# Substitutions in a minibinder against a peroxiredoxin

The target is a thioredoxin-dependent peroxiredoxin from Actinomycetes.

Target sequence: MTTRLSPTDLAPEFSLPVAGGGTISSADLSGKRAIVYFYPAASTPGCTTQACDFRDSLASLQGAGFTVVGISPDPVAKLESFVTSEHLTFPLASDEDKSVATAFGAYGEKKLYGKVVTGIIRSTFVIDAEGRIELAQYNVRATGHVAKLRRDLGIDAA

Starting binder sequence: NYDFYSPEQKAEAMRMVDRLLFIIDKVEAMPPSAETRMMRAIIIAMLMFLELEYDLPNPYEQQ

Predicted complex (target, then binder):
């Protein structure tokens, strides 16, 4: 059973390869509030909608003091194709062995049409400047998620 | 809000989901074996693919 995170928990540390080369680490996020979200598969319609919504909100989120990172088990090459095809403007990190997703509670048992399966749980976390969980949302929907997140963060009126 | 597939294409995909759910119920009713575990895993992979590729509704995902 995967342990879910709650506000005030220390966020798991990570260092992952990113589309375009290099790595992104939890240390790179320190000093700013960060939105870290997990999604199951690049270039699928739901994941594309979510990524494009983050892209479209990126200036507003950054203006409110947030950085954005997307994490999936896709290989870097697939993430590079996704970035190119959808013109994404924020880092996408590759968690092929799902160890980072597991540490966040974003990989584990879920239901698919009533069947228990193991997979990525679409999740969004806000990590404060000191590395603690400010918000943890599990089982989020791809469609409409960024709009809801903006309201939850007080960027838009509720 | 991307529209990758027509409503008819999504309906066809959902019918395939229904067929796979019928089949997996039959597999789960069989005596457990290495073969039935593999059959179940393949059907689960097909269901996961269909749900993600066609962005199909999944009312149990929100538990």

All structures and outcomes here are computational predictions, untested by experiment.

## p.Tyr2Ser and p.Pro57Lys

Q: What happens when the binder's terminal loops receive p.Tyr2Ser and p.Pro57Lys?

A: Predicted binding is reduced, so the starting design remains the baseline. Ser2 loses the packing that tyrosine makes against target Cys52, and Lys57 only grazes target Tyr113, without proline's backbone hydrogen bond. The two effects cannot be separated.

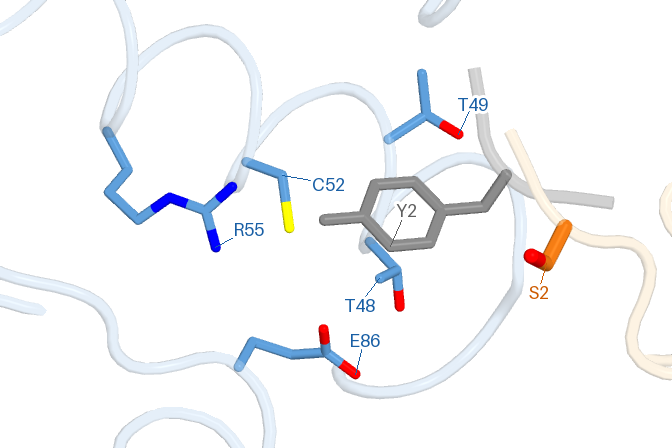
Binder p.Tyr2Ser near target Thr48, Cys52 and Glu86, with the old side chain gray, the new one orange and target residues blue. The close-ups each come from a single predicted structure, whose polar contacts are dashed; a bond that most other predictions lack is treated as absent in the text.

## p.Phe4Met and p.Asn58Arg

Q: How do the loop substitutions p.Phe4Met and p.Asn58Arg fare?

A: They are predicted to destabilize the complex and are dropped. Met4 gives up the ring's contacts with target Pro45 and Thr48. Arg58 loses asparagine's hydrogen bonds to the backbone of target Lys111 and Tyr113, and sits near target Lys110, which may repel it.

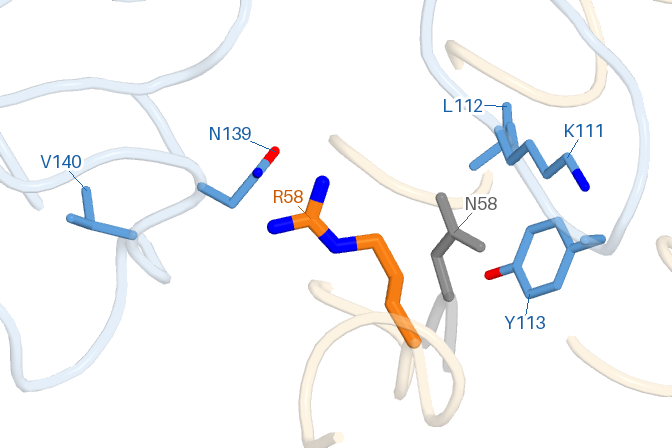
Binder p.Asn58Arg beside target Lys111, Leu112 and Tyr113.

## p.Tyr2Met and p.Tyr60Gln

Q: What follows from replacing two loop tyrosines through p.Tyr2Met and p.Tyr60Gln?

A: Predicted binding is improved, and this candidate becomes the baseline. Both new residues touch less: Met2 leaves target Cys52, and Gln60 keeps target Lys111 but loses Tyr113 and Gly114. The benefit may be indirect, since binder Glu61 now meets target Arg141, and binder Gln62 forms backbone-to-backbone hydrogen bonds with target Asn139 and Arg141.

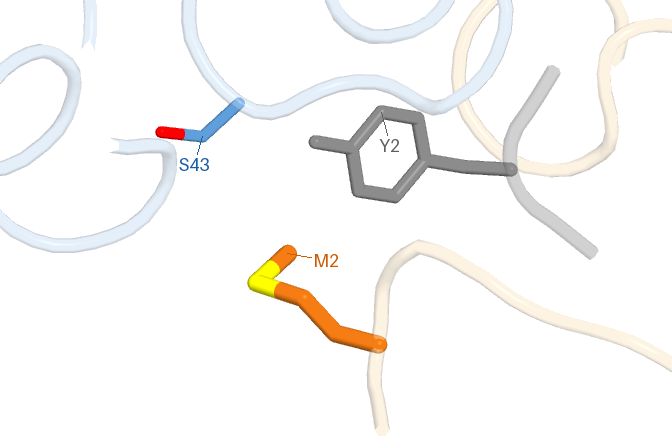
Binder p.Tyr2Met near target Ser43, with the old binder overlaid on the new pose.

## p.Met14Ala and p.Val17Ala

Q: What if p.Met14Ala and p.Val17Ala shorten two side chains in the first helix?

A: This is expected to reduce affinity, and the baseline stands. Both original residues rest against target Tyr113, while neither alanine holds a contact. A methyl group is probably too short to reach the ring.

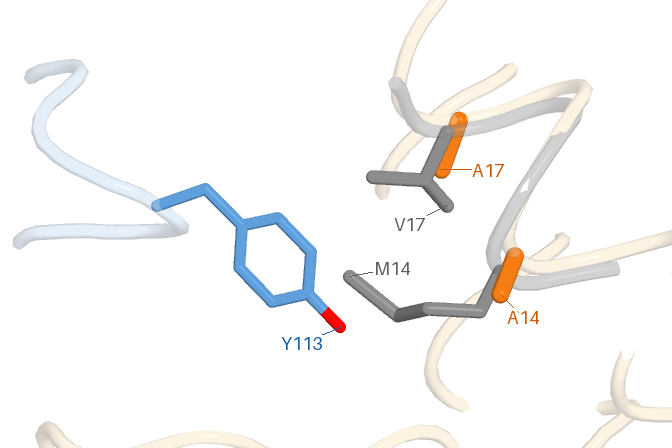
Binder p.Met14Ala and p.Val17Ala beside target Tyr113.

## p.Met2His and p.Asp18Asn

Q: What comes of pairing p.Met2His with p.Asp18Asn in the first helix?

A: Predicted binding is essentially unchanged, and neither is adopted. Met2 brushes target Pro45, and His2 lies just as lightly against target Thr49, Cys52 and Glu86. Binder position 18 makes no lasting contact either way, so little seems to be at stake.

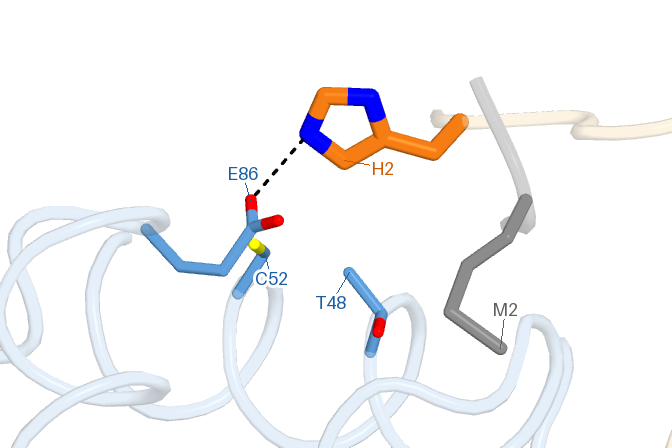
Binder p.Met2His near target Thr48, Cys52 and Glu86, with the old binder overlaid on the new pose.

## p.Met14Tyr and p.Leu47Val

Q: How does the binder respond to p.Met14Tyr and p.Leu47Val, one in each helix?

A: The pair is predicted to stabilize the complex and joins the baseline. Tyr14 keeps methionine's contact with target Tyr113, and Val47 now packs there too, whereas leucine only skims target Leu112. Binder Glu61 gains target Arg122 and Asn139, though binder Met48 loses Leu112. An aromatic ring and a compact branched side chain may enclose Tyr113 more snugly, but neither earns the credit alone.

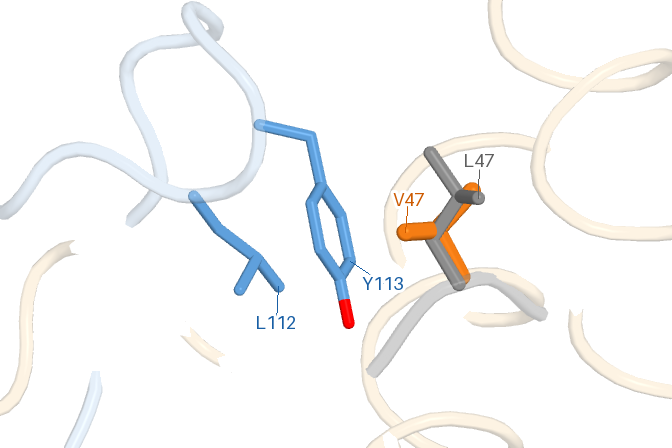
Binder p.Leu47Val beside target Leu112 and Tyr113.

## p.Met2His and p.Met48Glu

Q: What does p.Met2His do alongside p.Met48Glu in the second helix?

A: Predicted binding is sharply reduced, and the baseline holds. Like Met2 in this baseline, His2 touches target Thr48. Glu48 trades packing on target Val117 for a salt bridge with target Lys110, while binder Glu61 loses packing on target Arg122, Asn139 and Val140. The charge pair may be poor compensation for lost nonpolar contact.

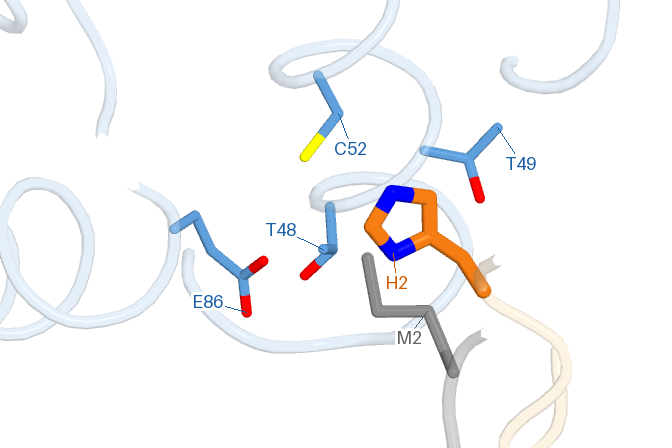
Binder p.Met2His near target Thr48, Thr49, Cys52 and Glu86.

## p.Tyr14Glu and p.Gln62Met

Q: What about p.Tyr14Glu in the first helix with p.Gln62Met in the tail?

A: The candidate is expected to reduce affinity greatly and is set aside. No reliable pose emerges, so its contacts are unknown. In the baseline, Tyr14 lies against target Tyr113, where a carboxylate may fit poorly, and Gln62 pairs with the backbone of target Asn139 and Arg141.

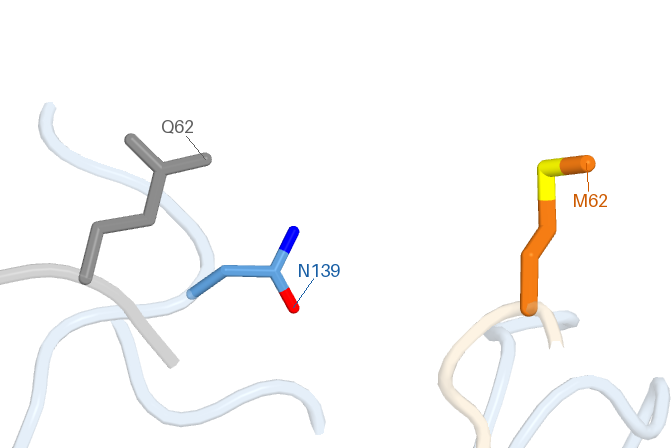
Binder p.Gln62Met near target Asn139, with the candidate placed on the baseline pose.

## p.Met2His and p.Glu51His

Q: Where does p.Met2His lead when combined with p.Glu51His in the second helix?

A: Predicted binding is reduced, so neither is kept. His2 swaps packing on target Thr48 for a hydrogen bond to target Glu86. His51 retains contact with target Tyr113, adds a hydrogen bond to it and reaches target Leu112. However, binder Glu61 loses its salt bridge to target Arg122 and its contact with Asn139, which may outweigh those gains.

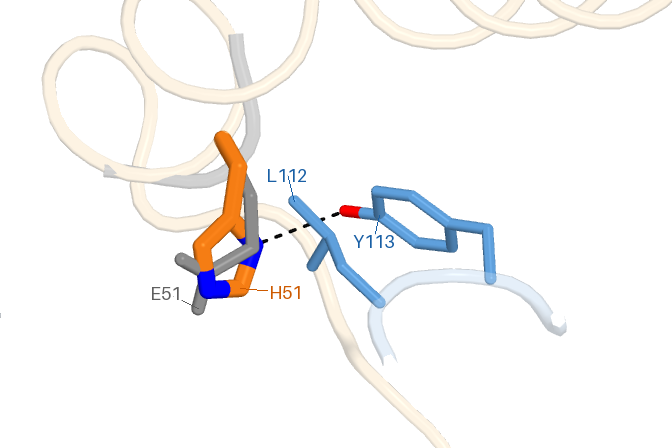
Binder p.Glu51His beside target Leu112 and Tyr113.

## p.Met48Glu and p.Leu52Glu

Q: What if p.Met48Glu and p.Leu52Glu add two acids to the second helix?

A: They are predicted to destabilize the complex severely and are discarded. Glu48 again leaves target Val117 for Lys110. Glu52 abandons target Pro40 and Thr44 and hydrogen bonds with target Arg141, Ala142 and Thr143. The binder shifts, and its Phe4 and Asp55 lose target Pro45, suggesting that the nonpolar pair helps seat it.

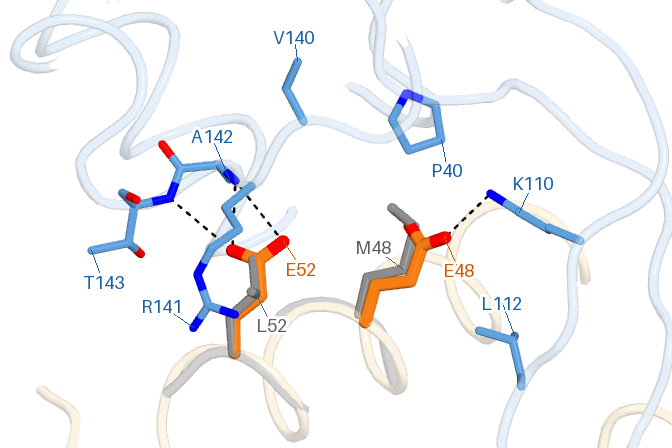
Binder p.Met48Glu and p.Leu52Glu among target Pro40, Lys110 and Arg141, with the old binder overlaid on the new pose.

## p.Ile24Ala and p.Glu51His

Q: How does p.Ile24Ala in the first helix combine with p.Glu51His?

A: Expected affinity falls steeply, leaving the baseline in place. His51 repeats its contacts with target Leu112 and Tyr113, and binder Glu61 again loses target Arg122. Ala24 scarcely reaches target Lys115, against which isoleucine packs. That loss may explain why this candidate fares worse than the earlier one carrying His51.

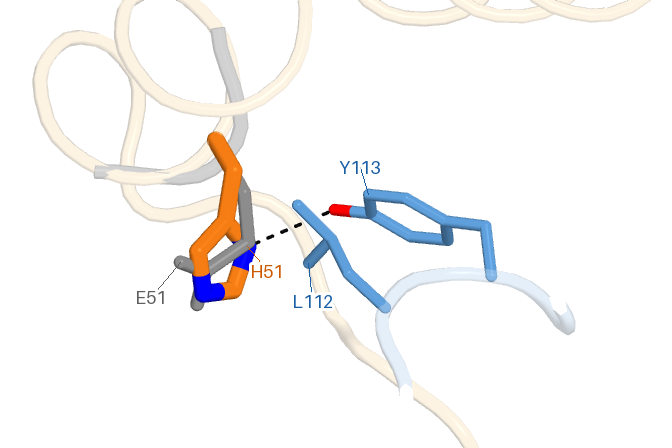
Binder p.Glu51His with target Leu112 and Tyr113.

## p.Met48Leu and p.Glu51Pro

Q: What results from p.Met48Leu and p.Glu51Pro in the second helix?

A: Predicted binding is greatly reduced, and both are dropped. Met48 and Glu51 contact target Val117 and Tyr113 respectively, but their replacements cannot be placed reliably. Proline lacks a backbone amide hydrogen and may disrupt the helix.

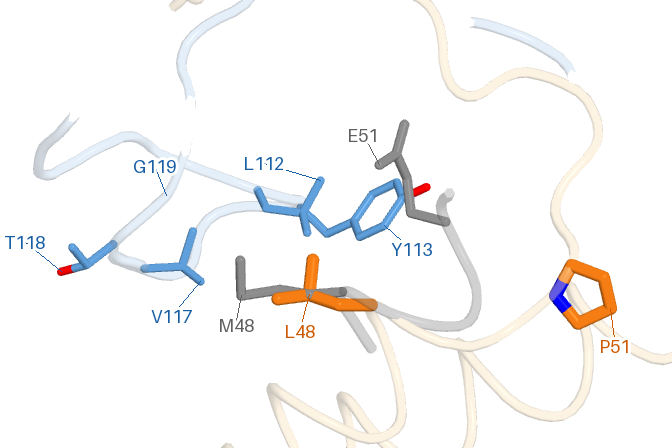
Binder p.Met48Leu and p.Glu51Pro near target Leu112, Tyr113 and Val117, superimposed on the baseline pose.

## p.Tyr14Asp and p.Gln63Asn

Q: How does p.Tyr14Asp fare with p.Gln63Asn at the binder's C terminus?

A: A large loss of affinity is expected, and the baseline stays. The pose is too uncertain to read. Gln63 only grazes target Arg141 and Lys148, so replacing the ring beside target Tyr113 with a short acid seems the likelier cause.

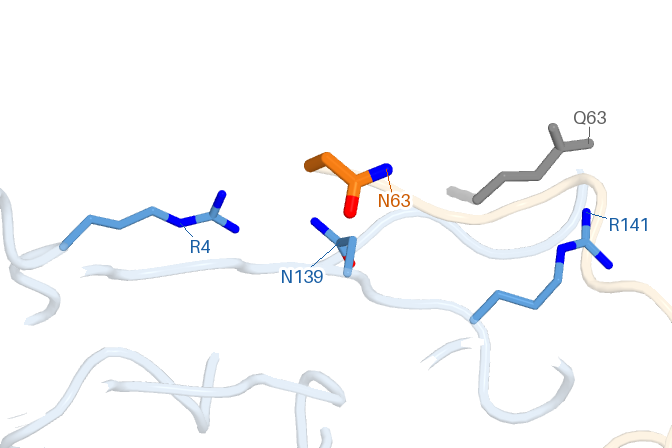
Binder p.Gln63Asn near target Arg4, Asn139 and Arg141, superimposed on the baseline pose.

## p.Tyr14Val and p.Asp55His

Q: What happens with p.Tyr14Val and the loop substitution p.Asp55His?

A: Together they are predicted to destabilize the complex strongly, so neither is retained. They replace residues touching target Tyr113 and Pro45 respectively, and no dependable pose results. Valine may lack the reach of methionine or tyrosine, although His55 could also be responsible.

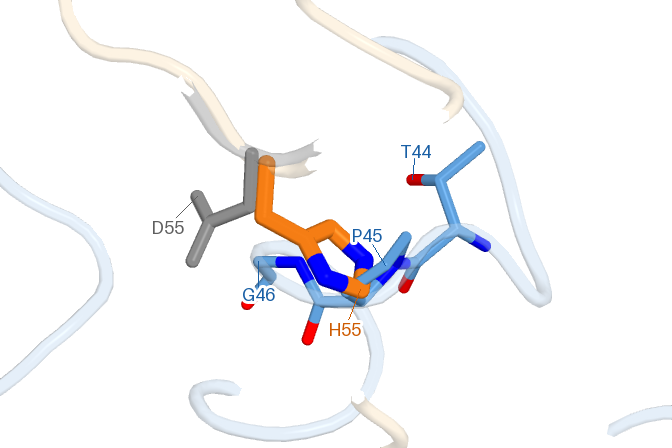
Binder p.Asp55His near target Thr44, Pro45 and Gly46, superimposed on the baseline pose.

## p.Glu53Phe and p.Asp55Asn

Q: What if p.Glu53Phe and p.Asp55Asn remove two charges around the second helix's end?

A: Predicted binding drops markedly, and the baseline is kept. Glu53 brushes target Pro45 and Asp55 rests against it. The candidate has no trustworthy pose, and these modest contacts do not explain the loss.

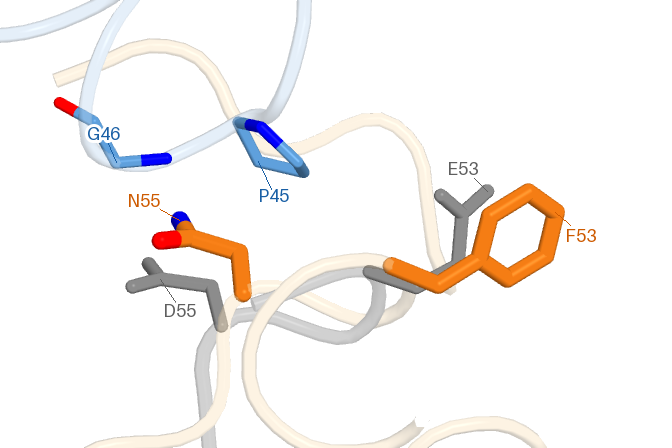
Binder p.Glu53Phe and p.Asp55Asn near target Pro45 and Gly46, superimposed on the baseline pose.

## p.Ile44Trp and p.Met48Ile

Q: What is the effect of the nonpolar exchanges p.Ile44Trp and p.Met48Ile in the second helix?

A: They are expected to reduce affinity substantially and are not adopted. Trp44 keeps target Lys115 and Val117 and adds Leu112, while Ile48 loses Val117 and hardly meets Leu112. Shape appears to matter here as well as hydrophobicity.

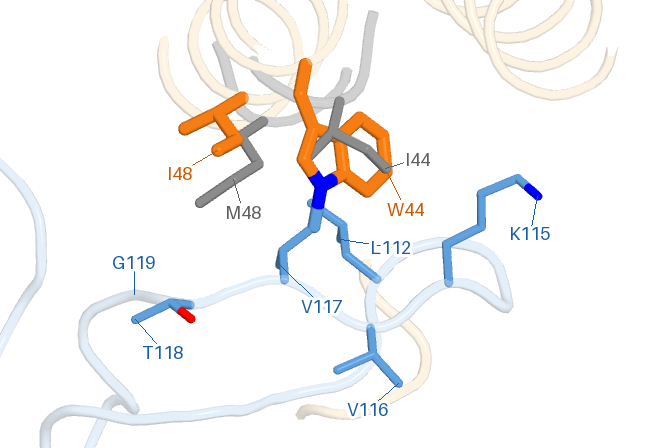
Binder p.Ile44Trp and p.Met48Ile beside target Leu112, Lys115 and Val117.

## p.Ile24Ser and p.Gln62Tyr

Q: What do p.Ile24Ser in the first helix and p.Gln62Tyr in the tail bring?

A: Predicted binding is much reduced, and the baseline remains. Ser24 loses target Lys115. Tyr62 lies against target Tyr113 instead of pairing with the backbone of target Asn139 and Arg141. Binder Gln60 and Glu61 also shed contacts, so both helix and tail may contribute.

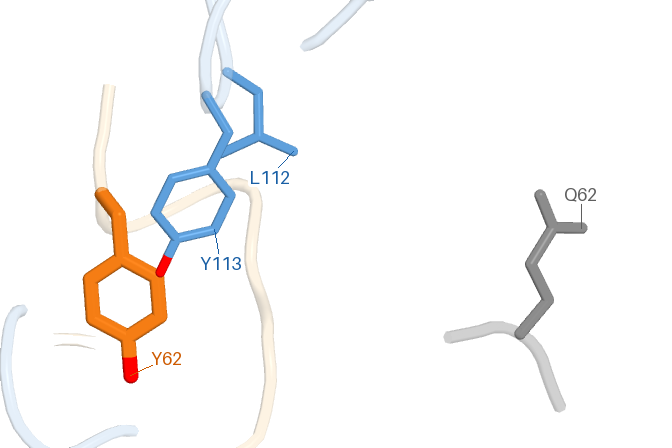
Binder p.Gln62Tyr beside target Leu112 and Tyr113, with the old binder overlaid on the new pose.

## What this target wants from a binder

The best design carries p.Tyr2Met, p.Met14Tyr, p.Leu47Val and p.Tyr60Gln. Its predicted binding is far better than the starting design's, and its interface is modelled with confidence.

Final binder sequence: NMDFYSPEQKAEAYRMVDRLLFIIDKVEAMPPSAETRMMRAIIIAMVMFLELEYDLPNPQEQQ

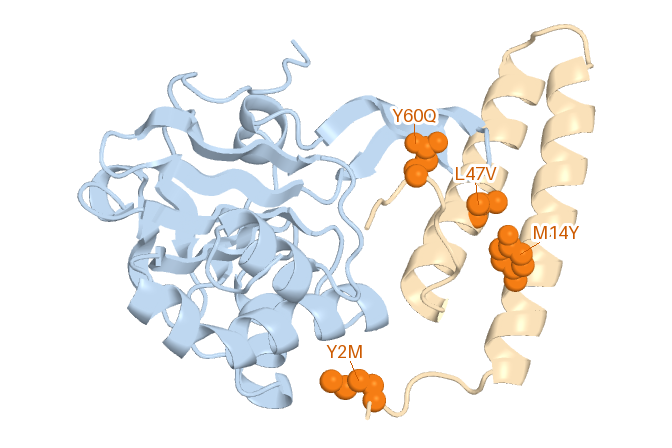
The final complex, with the target pale blue, the binder pale orange and side chains that differ from the start as orange spheres.

The predictions favor surrounding target Tyr113 with binder Tyr14, Val17, Leu21, Val47, Glu51 and Pro59, with a large aromatic or nonpolar residue at position 14. Target Lys115 suits both aliphatic packing, from binder Leu21, Ile24 and Ile44, and salt bridges, from binder Asp25 and Glu28. Flexible binder Met48 covers target Val117, while nonpolar binder Phe4 and Leu52 cover target Pro40, Thr44 and Pro45. In the binder's tail, the favored arrangement pairs acidic Glu61 with target Arg122 and the Gln62 backbone with target Asn139 and Arg141.

The predictions disfavor acids at binder positions 14, 48 and 52, small residues at 14, 17 and 24, proline within the second helix, and new contacts that come at the tail's expense. Because the substitutions come in pairs, each single-position preference remains an inference.